Biochemist: The target is a putative carbohydrate-binding protein from Actinomadura with CBM5 and CBM33 domains, and this may be just one domain: MTAGQSFAISWQFTAAHATTSFRYFLTKDGWDATRPLTRDALELTPFLQQNYNGRPPSGQTTHTGTLPQRHGRHLMLAVWDIADTGNAFYQCSDLDFG

The starting binder is a nanobody, numbered sequentially: DVQLQASGGGSVQAGGSLRLSCVASQNLFILPHMGWYRQVPGSQRERVALITRFITIMAGSVEGRFTISRDNAKNSIYLQMNNLKPEDSAVYYCRARRNGFYWGQGTQVTVSS

The predicted pose of the binder on its target:
């Protein structure tokens, strides 16, 4: 039912950084939503990746895509990978699928 | 406990605008995920928009027309709805997540052609 839902994610930056990529991950279908998130609950292939190759993003950064098919409650992990330092910014979002 | 009070619904003609407001009883810094959902009778509630500290997520069907925002000083989030279409007619609900989900009362939006 919820397969193929389109979406747009926008970031609010306090400062633009030289960027490797933005990667978006979703918990596996069938994960145990009643327990804390563990690495083995996360599908480690991102469903969306936007490469920046060391360039900073523009002032308003929006990425669009289509969500994978899932059922029930899932977590999306958004990862903003900073070039040259290995640092990353993370945002976890709680998504309900039908 | 988190109480949410939504307002701003009403009737408008297609192409019109409305702004929904949702006031939380708690400081928004302790409410990491808030958003707007909508429901047409006979269907499940659907996600319209989510807002966190760092990102917003908009359903593709409303992207470019709706904007979600927050005002931490007023413990409020807003949904600005522009270029409204008849398919946007629904009961709109504010939601917050903390340990569990907290829902506001619905506010009806009706868009006539």
């Amino acid at each position: 039912m919820t397969a193929g839902q389109s979406f747009a994610i926008s970031w609010q930056f306090t400062a633009a950084h030289a960027t490797t990529s933005f990667r978006y991950f979703l918990t596996k279908d069938g994960w145990d939503a009643t327990r804390p998130l563990t690495r083995d609950a996360l599908e480690l292939t991102p469903f969306l990746q936007q490469n920046y190759n060391g360039r900073p993003p523009s002032g308003q950064t929006t990425h669009t895509g289509t969500l994978p098919q899932r059922h029930g409650r899932h977590l999306m992990l958004a990862v903003w990978d900073i070039a040259d330092t290995g640092n990353a910014f993370y945002q976890c979002s709680d998504l309900d699928f039908g | 406990d988190v109480q949410l009070q939504a307002s701003g619904g009403g009737s408008v003609q297609a192409g019109g605008s409305l702004r929904l407001s949702c006031v939380a009883s708690q400081n928004l810094f302790i409410l990491p995920h808030m958003g707007w959902y909508r429901q047409v009778p006979g269907s499940q509630r659907e996600r319209v928009a989510l807002i966190t500290r760092f990102i917003t997520i908009m359903a593709g069907s409303v992207e470019g027309r709706f904007t979600i925002s927050r005002d931490n000083a007023k413990n409020s989030i807003y949904l600005q709805m522009n270029n409204l279409k008849p398919e946007d007619s629904a009961v709109y609900y504010c939601r917050a997540r903390r340990n569990g989900f907290y829902w506001g009362q619905g506010t009806q939006v009706t868009v006539s052609s």

Where is the site?

Structural biologist: Mainly on the target's strands S6 to W11 and Y90 to F97. The binder's CDR2 pairs with the first, backbone to backbone, while CDR1, CDR3 and framework residues meet the second. All structures and binding effects here are computed and would need confirming by experiment.

Biochemist: What does the first trial, T56Y in CDR2, do? The threonine's backbone hydrogen-bonds to target S10.

Structural biologist: It is predicted to be tolerated, without gain, so the start remains the incumbent, our running best. Tyrosine keeps that bond and lies against target S10 and Q12, apparently adding little.

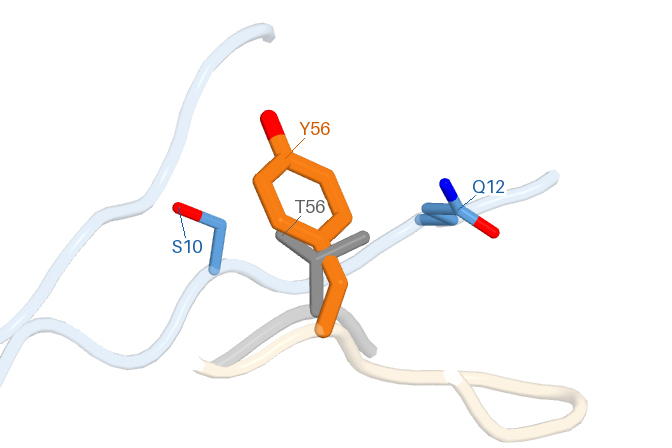
T56Y beside target S10 and Q12, with the old side chain gray, the new one orange and target residues blue. Dashes in these pictures mark polar contacts in a single prediction; the text goes by what most predictions agree on, which may be fewer bonds.

Biochemist: And I55Q? That CDR2 isoleucine packs against target I9, W11 and Q91.

Structural biologist: It is predicted to be severely damaging. No reliable pose emerges, so I can't describe new contacts. A polar amide probably suits this largely hydrophobic patch poorly.

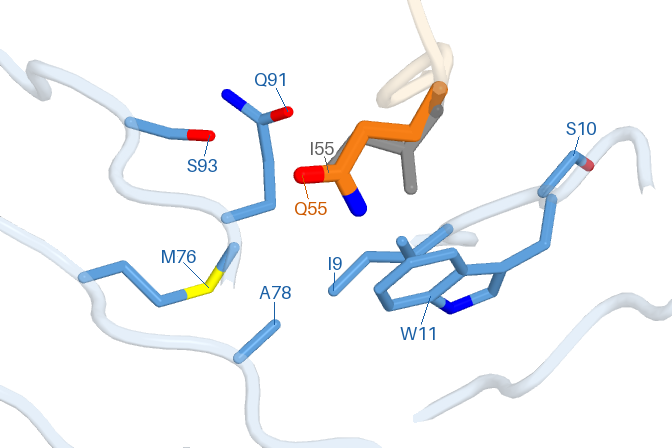
I55Q with target I9, W11 and Q91.

Biochemist: What about T56I, where threonine pairs with target S10?

Structural biologist: It scores level with the incumbent. The backbone bond persists, which suggests the main chain does the work here.

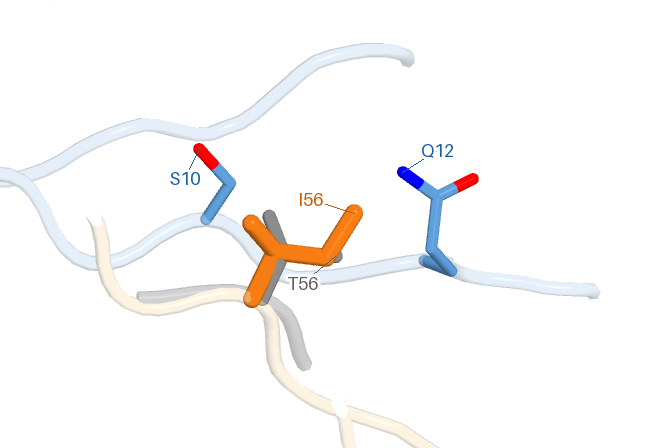
T56I near target S10 and Q12.

Biochemist: In CDR1, H33 hydrogen-bonds to the backbone of target C92. How does H33Y fare?

Structural biologist: No real change is predicted. Tyrosine instead packs against and hydrogen-bonds to target D94, while binder R97 stops packing there. The exchange seems even.

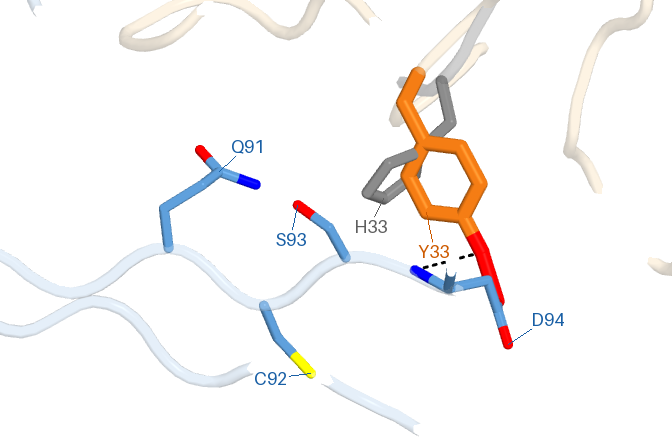
H33Y with target C92 and D94.

Biochemist: T52 in CDR2 touches and hydrogen-bonds to target Q91. What happens with T52K?

Structural biologist: That design is predicted to bind worse. Lysine bonds to target S93 and the C92 backbone but leaves Q91. Its length may spoil a close fit that threonine manages.

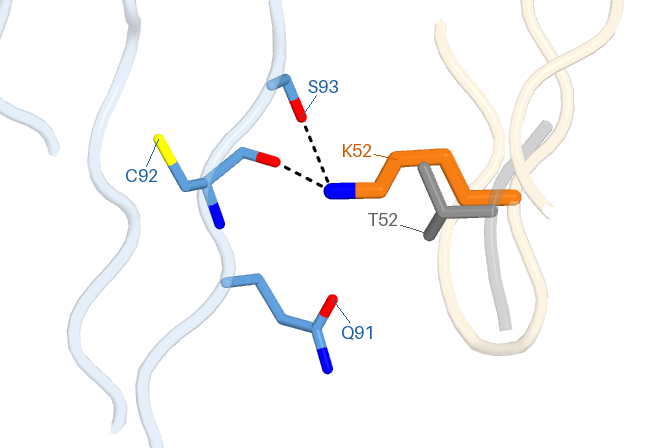
T52K with target Q91, C92 and S93.

Biochemist: And F54W, also in CDR2? Phenylalanine rests on target Q91, with a backbone bond to Q12.

Structural biologist: It is predicted to be tolerated, no more. Tryptophan retains both contacts and adds a backbone hydrogen bond to target Q91, but a larger ring seems to offer no advantage.

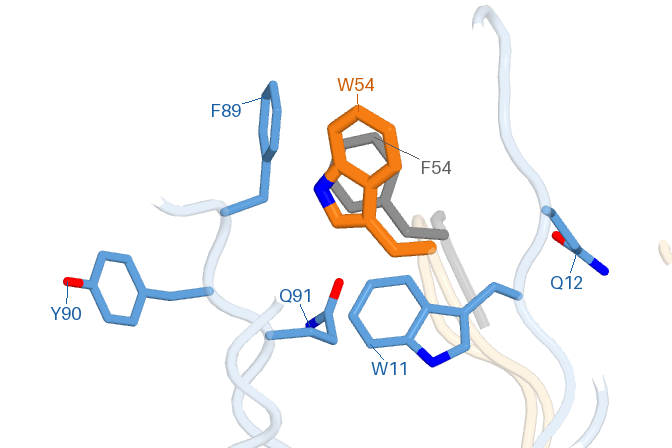
F54W with target W11, Q12 and Q91.

Biochemist: R95 in CDR3 only grazes target D94 and D96. What does R95D do?

Structural biologist: The prediction hardly moves. Aspartate makes no lasting contact. Binder R47 loses its bond to target D96 but reaches M1, and binder F54 reaches target W11. Perhaps so loosely engaged an arginine has little to lose.

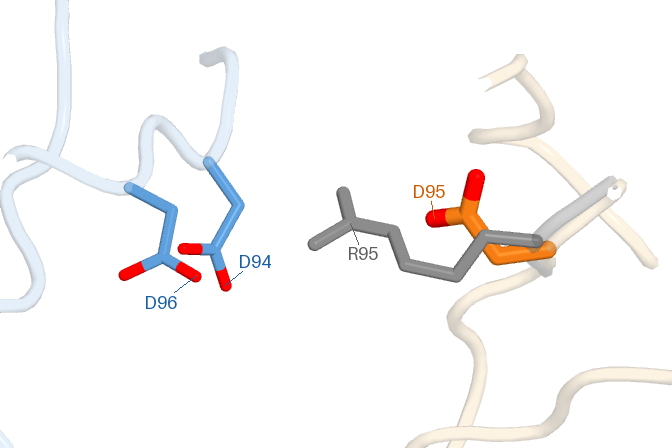
R95D near target D94 and D96.

Biochemist: How about F54M, replacing the ring that sits on target Q91?

Structural biologist: It is predicted to be advantageous and becomes the incumbent. Methionine packs against target W11, F89 and Q91, with backbone bonds to Q12 and Q91. Tryptophan also makes those bonds, so the gain more likely comes from a flexible chain fitting among the aromatics.

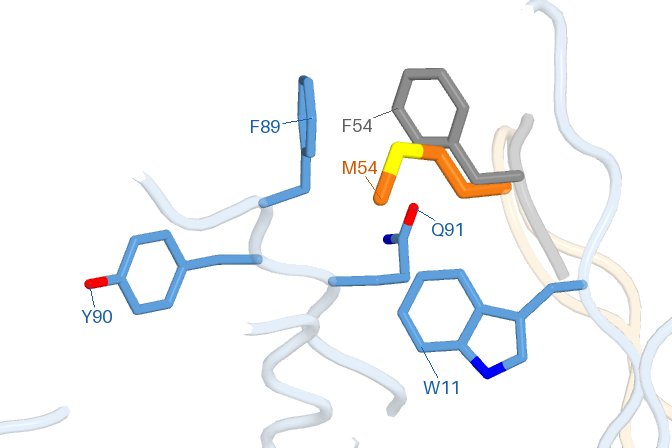
F54M with target W11, F89, Y90 and Q91.

Biochemist: And I55M, at the isoleucine touching target I9, W11 and Q91?

Structural biologist: It scores below the incumbent. Methionine touches the same residues, but binder M54 loses its hold on target Q91, and binder R95 loses a salt bridge it now has to target D96. Isoleucine's branched shape may matter as well as its hydrophobicity.

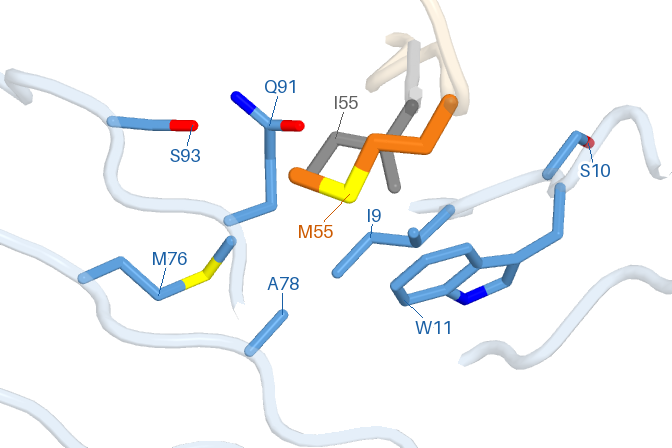
I55M with target I9, W11 and Q91.

Biochemist: R53 in CDR2 just brushes target Q91. What comes of R53K?

Structural biologist: It is predicted to bind about as well, so arginine stays. Lysine only skims target Q12 and Q91, suggesting a peripheral position, although binder R95 again loses its bridge to target D96.

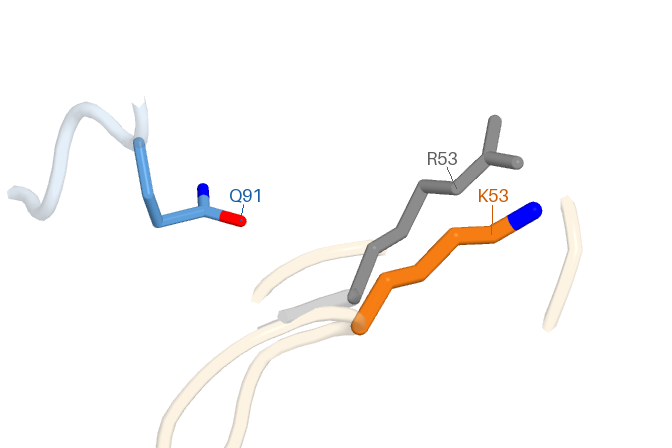
R53K near target Q91.

Biochemist: What about I57M? This CDR2 isoleucine packs against target I9.

Structural biologist: Better binding is predicted, and it joins F54M in the incumbent. Methionine keeps target I9 and extends to F7, L67 and L95. The longer chain probably fills hydrophobic space beyond isoleucine's reach.

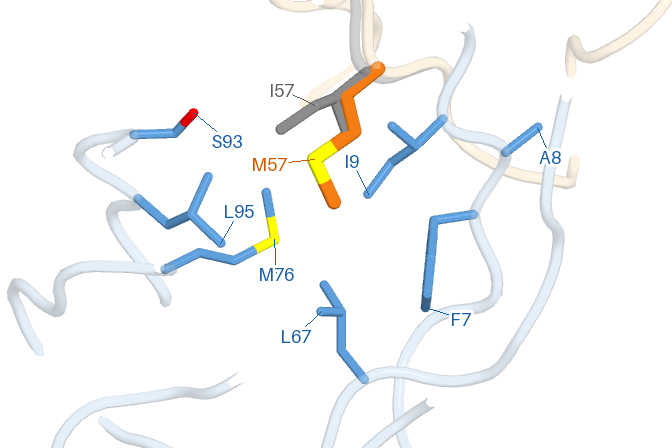
I57M with target F7, I9, L67 and L95.

Biochemist: And I55K, again where isoleucine meets target I9, W11 and Q91?

Structural biologist: It scores far below the incumbent. Lysine keeps that packing and even hydrogen-bonds to target Q91 and S93, but binder M54 loses its Q91 contacts. The new bonds probably can't repay the cost of burying a charge.

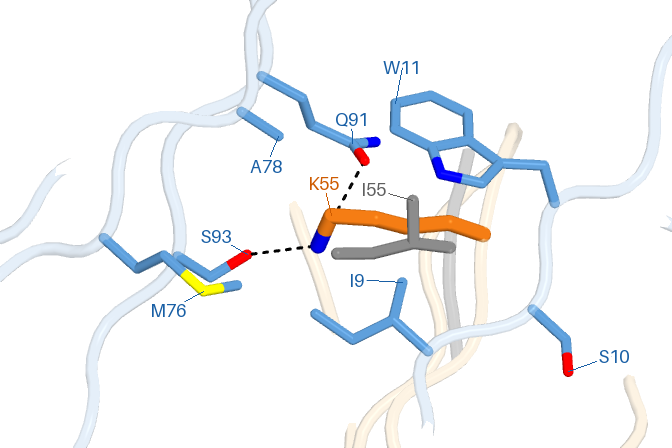
I55K with target I9, W11, Q91 and S93.

Biochemist: In CDR3, F101 lies against target D94. How does F101P do?

Structural biologist: It scores above the incumbent and is carried forward. Proline has no steady target contact. Binder H33 gains packing with target C92 and D94, and framework Y37 bonds to the target's D96 backbone, though binder M57 leaves target L95. The benefit looks indirect, perhaps from a reshaped or stiffer loop.

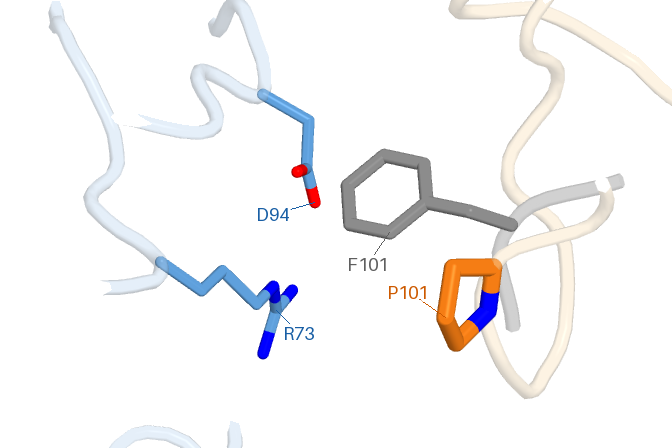
F101P near target R73 and D94.

Biochemist: Binder R95 now has a salt bridge to target D94, bonds to its backbone and packs against D96. What about R95E?

Structural biologist: It is predicted to be damaging. Glutamate makes no stable contact, and binder R47, L50 and T52 each lose an interaction, though M57 regains target L95. Aspartate was tolerated when the arginine was scarcely engaged, so the cost probably reflects the contacts arginine has since acquired, more than charge alone.

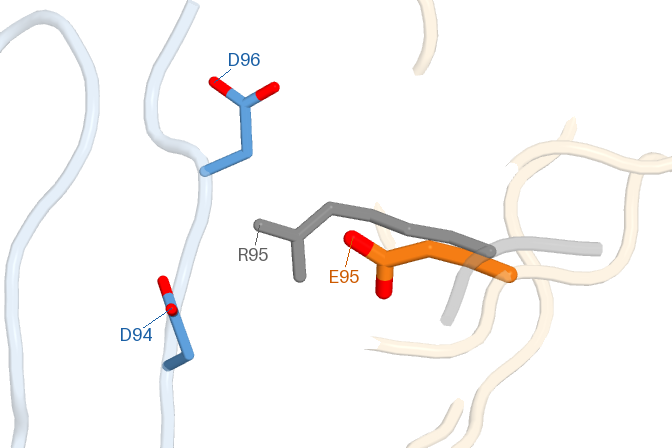
R95E near target D94 and D96.

Biochemist: And L50F? That CDR2 leucine sits against target S93 and L95.

Structural biologist: Worse binding is predicted. Phenylalanine touches both, but binder H33 loses target C92 and binder T52 loses target S93. The ring may crowd its neighbors out of position.

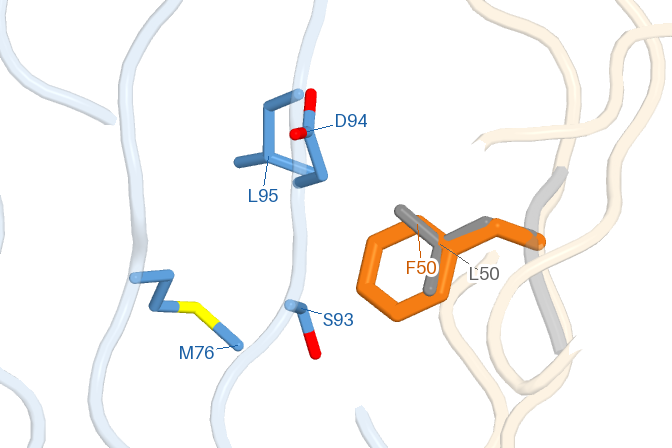
L50F with target S93 and L95.

Biochemist: Binder H33 now packs along target C92, S93 and D94, still bonded to the C92 backbone. What does H33W do?

Structural biologist: It scores alongside the incumbent, so histidine stays. Tryptophan keeps target S93 and D94 but gives up C92. Other contacts shuffle, with binder M54 reaching target W80 and binder L50 leaving target L95. As with tyrosine, gains and losses appear to cancel.

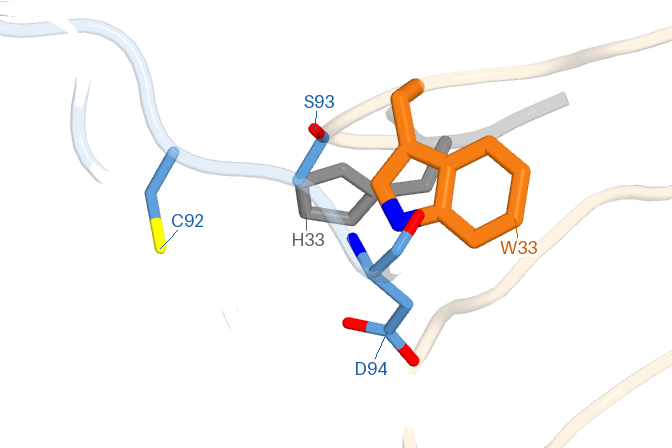
H33W with target C92, S93 and D94.

Biochemist: And T56K, at the threonine whose backbone pairs with target S10?

Structural biologist: It is predicted to be tolerated but no better. Lysine keeps the pairing and touches target Q12, while binder L50 slips off target L95. Once more, the side chain seems secondary.

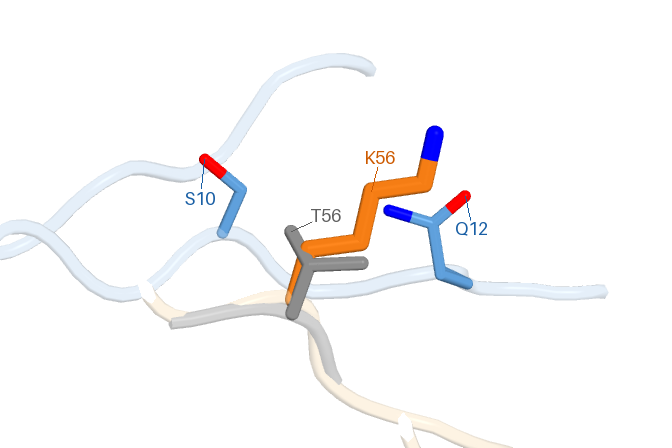
T56K near target S10 and Q12.

Biochemist: Which design is best overall?

Structural biologist: F54M+I57M+F101P, which is predicted to bind far better than the start, with a confidently modelled interface: DVQLQASGGGSVQAGGSLRLSCVASQNLFILPHMGWYRQVPGSQRERVALITRMITMMAGSVEGRFTISRDNAKNSIYLQMNNLKPEDSAVYYCRARRNGPYWGQGTQVTVSS

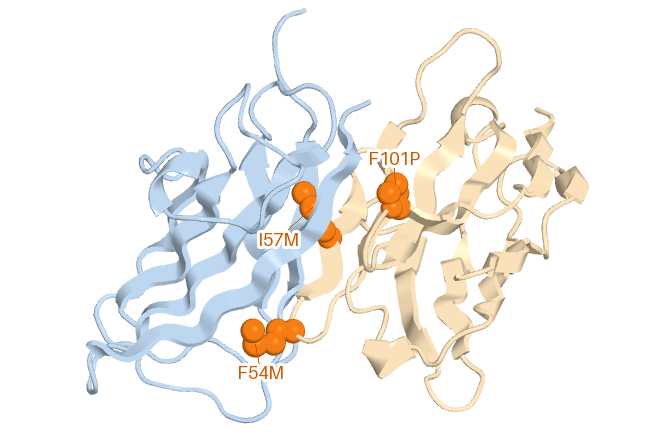
The whole final complex, with the target pale blue, the binder pale orange and side chains that differ from the start as orange spheres.

Biochemist: So what does this target want from a binder?

Structural biologist: The predictions favor a strand that pairs with the target's own, with binder M54, T56, M58 and G60 making backbone bonds to target Q12, S10, A8 and S6. Along it they favor hydrophobic side chains of particular shapes: flexible methionine at 54 by target W11 and Q91, branched isoleucine at 55 against target I9 and W11, and methionine at 57 reaching target F7 and L67.

Against the other strand, they favor keeping binder L50 and T52 compact, with R95 and R97 forming salt bridges to target D94, and framework Y37 and R47 bonding to the target's D96 backbone. Proline at binder position 101 appears to help indirectly. Positions 33, 53 and 56 accept the mutations tried, without benefit.

They argue against polar or charged residues at binder position 55, and even methionine there, as well as phenylalanine at 50, lysine at 52, and glutamate at 95 once the arginine is engaged.